# Mutating a nanobody against a Pectinatus DUF2292 protein

The target was a DUF2292 domain-containing protein from Pectinatus. All structures and binding effects described here were computed, and none was measured experimentally.

Target sequence: MVNGKNAAALSKINSSAMKIIKKLLREVFHGEITLIVQNSCLIQVERNEKIRLADIAKYDQYAAKAALIDYAPVCRKIQQEFSDLEYGNIVVIIKSGRVVQVERTEKHRFQGFTGMDGEGI

Starting nanobody: EVQLVESGGGQVETGGSLRLSCQASGSTFSTYAMAWFRQRPGKEREFVATISSSGDKTTYGSSVKGRFTISRDNAKSTVYLQMNSLKPEDTAVYYCYAYDYLGESWGQGTQVTVSS

Residues are numbered sequentially along each chain, not by an antibody scheme.

In the starting model, Thr31 of CDR1 met target Asp70 and Pro73, while nanobody Ala33 and the CDR2 residues Ser52, Ser53 and Lys57 gathered around target Leu68. From CDR3, Tyr97, Tyr99 and Glu104 engaged Lys65 on a target helix, and Tyr101 reached a target strand at Val99. This was the first working design.

## Round 1: glutamate 104 to phenylalanine

Nanobody Glu104 formed a salt bridge with target Lys65. The mutation greatly reduced predicted binding. No reliable pose emerged, plausibly because phenylalanine cannot balance the lysine's positive charge.

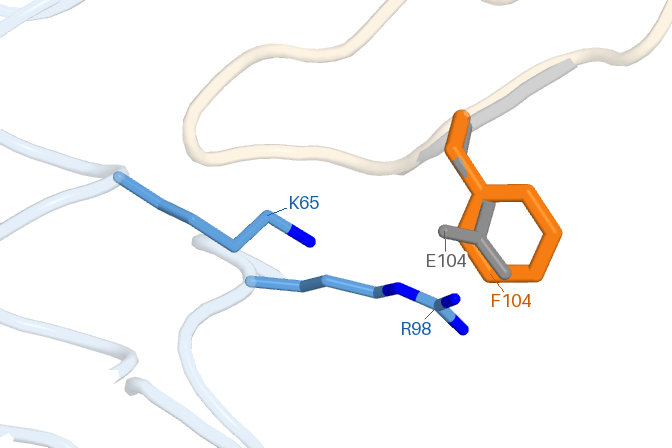
Glutamate 104 (gray) to phenylalanine (orange), overlaid on the earlier pose, with target Lys65 and Arg98 in blue. Throughout, dashed lines are the polar contacts of just the one model drawn; a bond that most other predictions lack is treated as absent in the text.

## Round 2: tyrosine 99 to aspartate

The nanobody's Tyr99 rested against target Lys65 and Ile69. With aspartate, the design ranked far lower and its placement became uncertain. A negative charge near the lysine apparently could not replace the ring's packing surface.

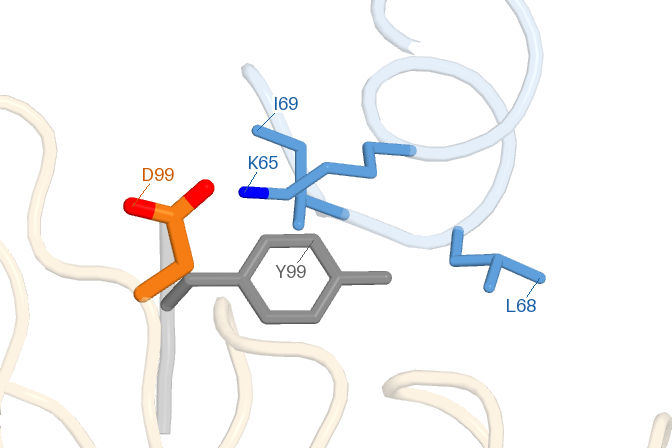
Tyrosine 99 to aspartate, overlaid on the earlier pose, with target Lys65, Leu68 and Ile69.

## Round 3: tyrosine 101 to phenylalanine

Nanobody Tyr101 lay among target Tyr71, Pro73, Val74 and Val99, pairing backbones with Val99. Predicted binding was sharply reduced, with no dependable pose. Only the hydroxyl had been removed, which suggested that it mattered, although the contacts did not show why.

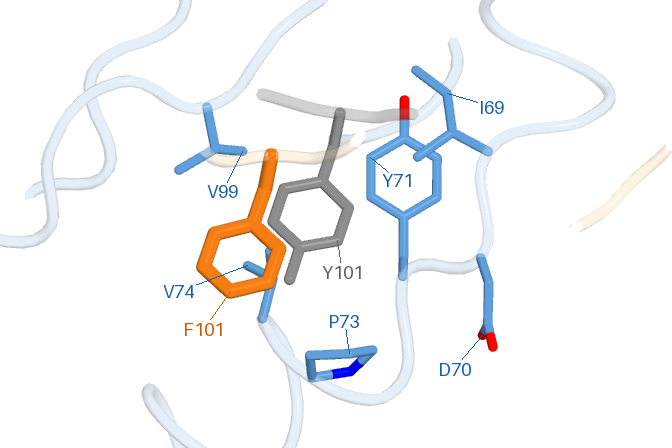
Tyrosine 101 to phenylalanine, with target Tyr71, Pro73, Val74 and Val99.

## Round 4: serine 53 to glycine

In CDR2, Ser53 hydrogen-bonded to the backbone of target Leu68 and touched Ile69. The glycine variant ranked far lower and could not be placed with confidence. Removing the side chain may have cost hydrogen bonding and loosened the loop.

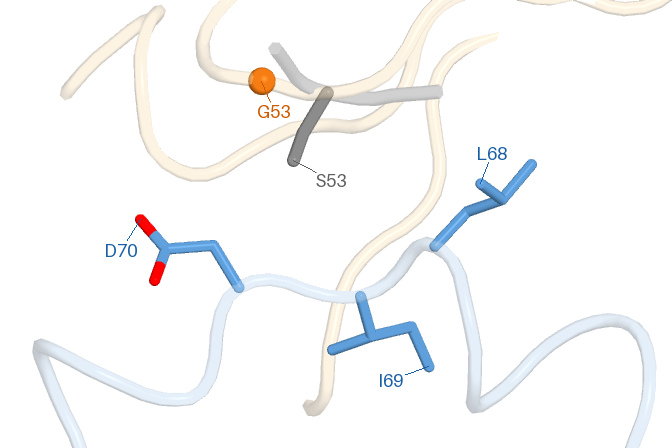
Serine 53 to glycine, with target Leu68, Ile69 and Asp70.

## Round 5: serine 53 to threonine

This mutation added a methyl group to the same serine, beside target Leu68 and Ile69. Predicted binding was reduced, and the pose was uncertain. The retained hydroxyl may explain the milder loss than with glycine, while the branch perhaps crowded the site.

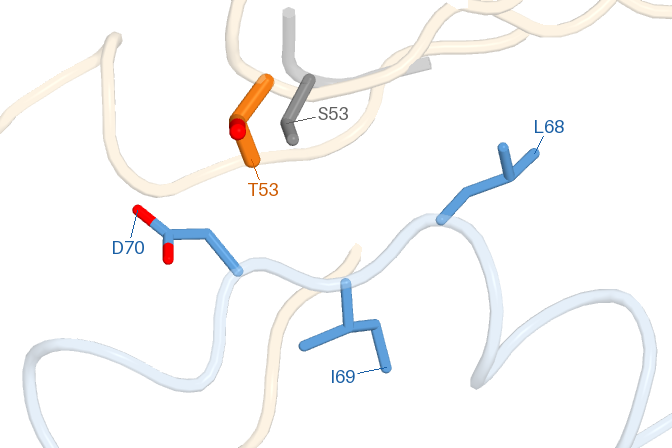
Serine 53 to threonine, with target Leu68, Ile69 and Asp70.

## Round 6: aspartate 100 to isoleucine

Asp100 of CDR3 only grazed target Ile69. Isoleucine ranked far lower, yielding no trustworthy complex. So slight a contact did not explain the loss; the aspartate might support the loop's shape.

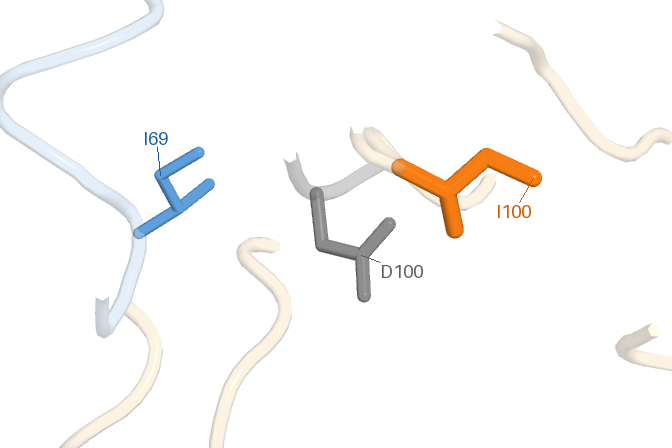
Aspartate 100 to isoleucine, overlaid on the earlier pose, with target Ile69.

## Round 7: tyrosine 99 to tryptophan

Nanobody Tyr99, lying against target Lys65 and Ile69, was exchanged for a larger aromatic residue. Predicted binding improved, and this became the working design.

Trp99 kept that packing, extended it to target Leu68 and hydrogen-bonded to the backbone of Lys65. Nanobody Asp100 also settled against target Ile69. The indole probably suited this site because it combines a broad nonpolar face with an NH that can donate to a backbone carbonyl.

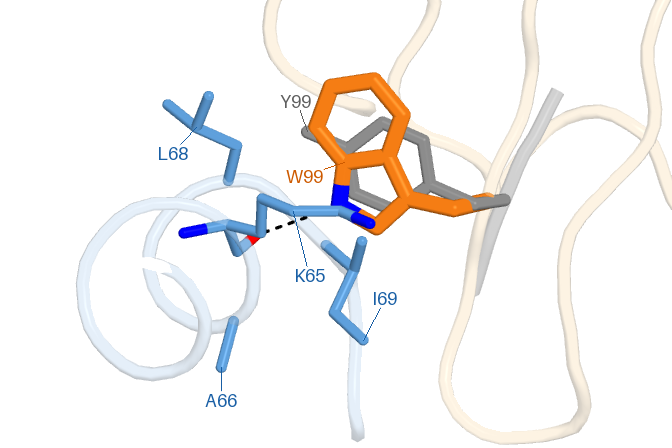
Tyrosine 99 to tryptophan, with target Lys65, Ala66, Leu68 and Ile69.

## Round 8: serine 52 to arginine

Ser52 of CDR2 touched target Leu68. The variant ranked lower than the Trp99 working design. Arg52 still met Leu68, but nanobody Lys57 no longer did. Nanobody Ser53 also lost a hydrogen bond to the target's Asp70 backbone, and Asp100 left target Ile69. The long side chain may have displaced its neighbours.

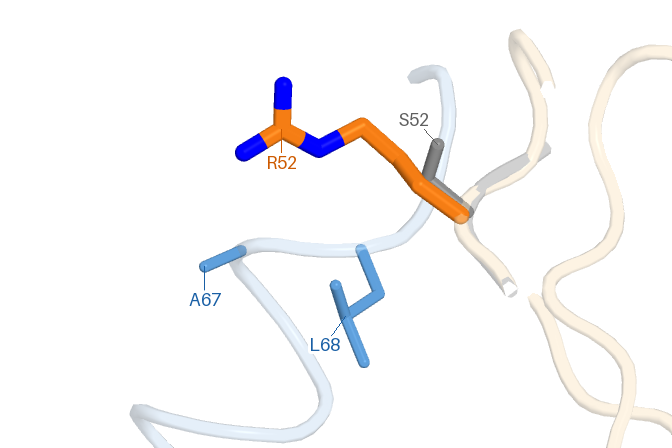
Serine 52 to arginine, with target Ala67 and Leu68.

## Round 9: threonine 31 to arginine

Nanobody Thr31 sat against target Asp70 and Pro73, with its backbone hydrogen-bonded to that of Asp70. Arginine reduced predicted binding and made no lasting target contact, despite the nearby acid. Nanobody Thr50 gained contact with target Leu68, but Ser53 lost a hydrogen bond to that residue's backbone, and both Ser53 and Asp100 came away from target Ile69. Compact threonine seemed the better fit.

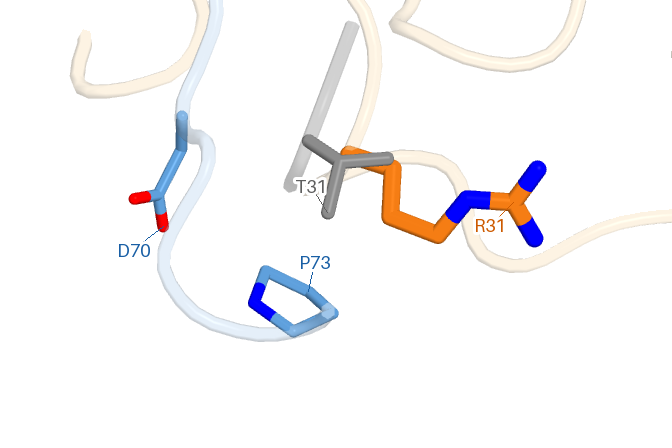
Threonine 31 to arginine, with target Asp70 and Pro73.

## Round 10: tryptophan 99 to histidine

The nanobody's Trp99 covered target Lys65, Leu68 and Ile69 and bonded to the Lys65 backbone. Histidine ranked far lower, leaving the binding geometry unresolved. It too has a ring NH, so its smaller, more polar surface was the likelier problem.

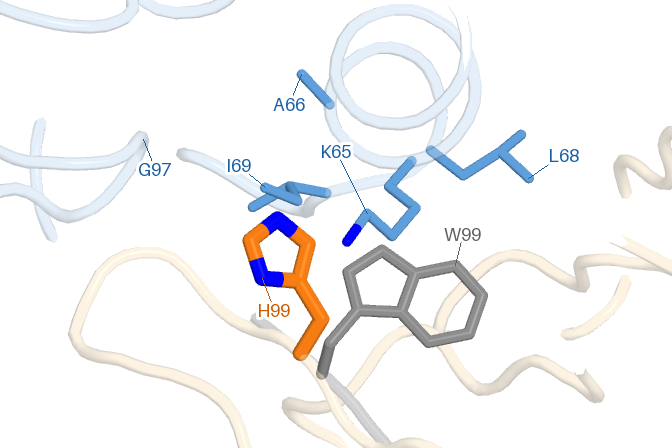
Tryptophan 99 to histidine, with target Lys65, Leu68 and Ile69.

## Round 11: aspartate 100 to tyrosine

In the working design, Asp100 leaned on target Ile69. Tyrosine strongly reduced predicted binding, and no convincing pose remained. The ring may have been too bulky, or the loop may have needed the carboxylate.

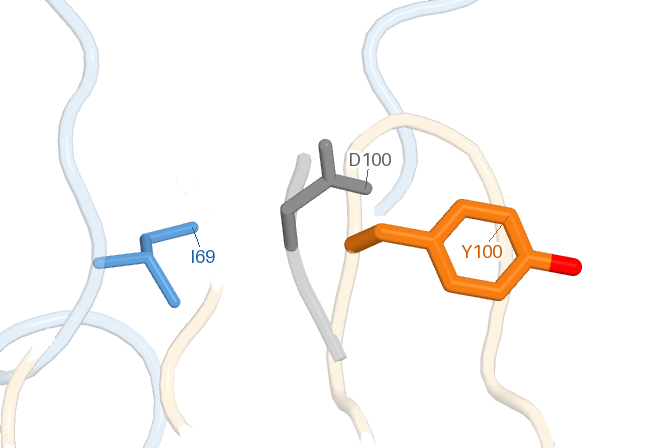
Aspartate 100 to tyrosine, overlaid on the earlier pose, with target Ile69.

## Round 12: aspartate 100 to arginine

This mutation reversed the charge of the same nanobody residue beside target Ile69. The design ranked far lower and lacked a reliable placement. Aliphatic, aromatic and basic replacements had all fared poorly, suggesting a need for something small or acidic.

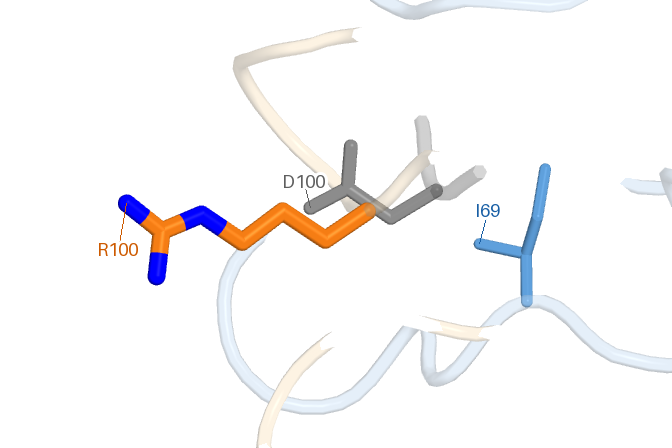
Aspartate 100 to arginine, with target Ile69.

## Round 13: serine 52 to valine

Nanobody Ser52 bordered the nonpolar side chain of target Leu68. With valine, predicted binding was greatly reduced and the pose was doubtful. Together with the arginine result, this hinted that serine's small size or hydroxyl mattered.

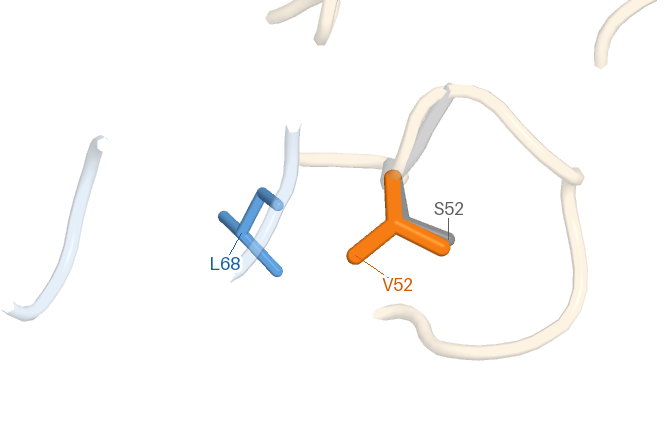
Serine 52 to valine, overlaid on the earlier pose, with target Leu68.

## Round 14: threonine 31 to lysine

Thr31 of CDR1 paired backbones with target Asp70 and touched Pro73. Lysine ranked far lower, with no well-defined complex. As with arginine, a long positive side chain apparently could not turn the nearby acid to its advantage.

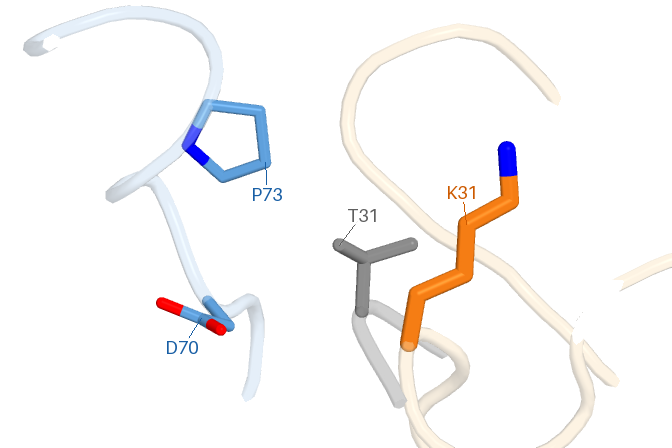
Threonine 31 to lysine, with target Asp70 and Pro73.

## Round 15: tyrosine 101 to isoleucine

Nanobody Tyr101 occupied the patch formed by target Tyr71, Pro73, Val74 and Val99. The mutation markedly reduced predicted binding, and the nanobody's position became unclear. Since phenylalanine had also lost heavily, hydrophobicity alone seemed insufficient here.

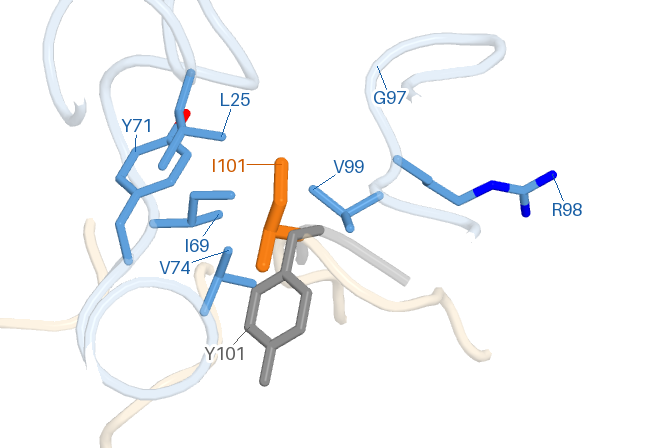
Tyrosine 101 to isoleucine, with target Tyr71, Val74 and Val99.

## Round 16: glycine 103 to arginine

Gly103 of CDR3 made only glancing contact with target Arg98. The arginine variant ranked higher and became the working design.

Arg103 itself held no consistent target contact. Neighbouring Leu102 now rested on target Val100, while nanobody Ser53 lost its side-chain hydrogen bond to target Leu68 and Asp100 lost its packing against target Ile69. The benefit was probably indirect: replacing flexible glycine may have steered CDR3 toward the target strand.

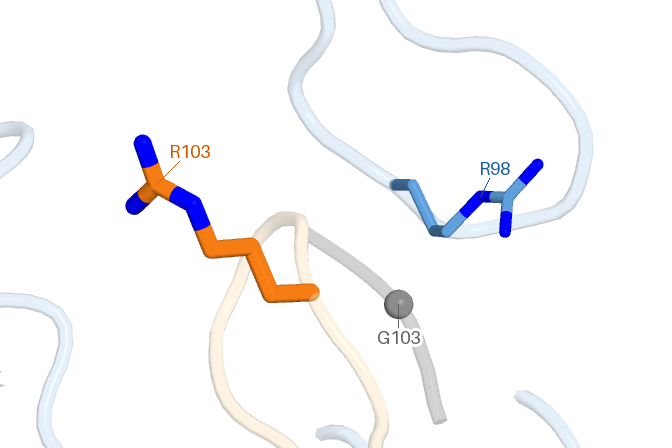
Glycine 103 to arginine, with target Arg98.

## The final design

The best design carried tyrosine 99 to tryptophan and glycine 103 to arginine. It ranked far higher than the start, and its interface was predicted with confidence.

Final nanobody: EVQLVESGGGQVETGGSLRLSCQASGSTFSTYAMAWFRQRPGKEREFVATISSSGDKTTYGSSVKGRFTISRDNAKSTVYLQMNSLKPEDTAVYYCYAWDYLRESWGQGTQVTVSS

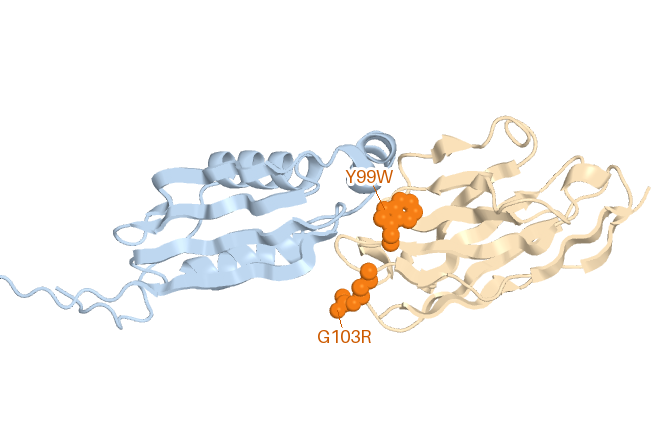
The final complex, with the target pale blue, the nanobody pale orange and the mutated side chains Trp99 and Arg103 as orange spheres.

## What this target wants from a binder

Over target Lys65, Leu68 and Ile69, the predictions favored a large aromatic residue at nanobody position 99, with tryptophan the best tried. Beside it, Tyr97 hydrogen-bonded to target Lys65, and acidic Glu104 formed salt bridges with target Lys65 and Arg98 in the final model.

Toward the target strand, they favored tyrosine at nanobody position 101, hydroxyl included, with Leu102 against target Val100. Arginine was preferred to glycine at 103, possibly for its effect on loop shape.

Along the target stretch from Leu68 to Pro73, the predictions favored keeping the nanobody's small polar residues: Thr31, Ser52, Ser53 and Asp100. They argued against long basic side chains at 31, larger replacements at 52, 53 or 100, glycine at 53, smaller residues at 99, purely nonpolar ones at 101 and phenylalanine in place of the acid at 104.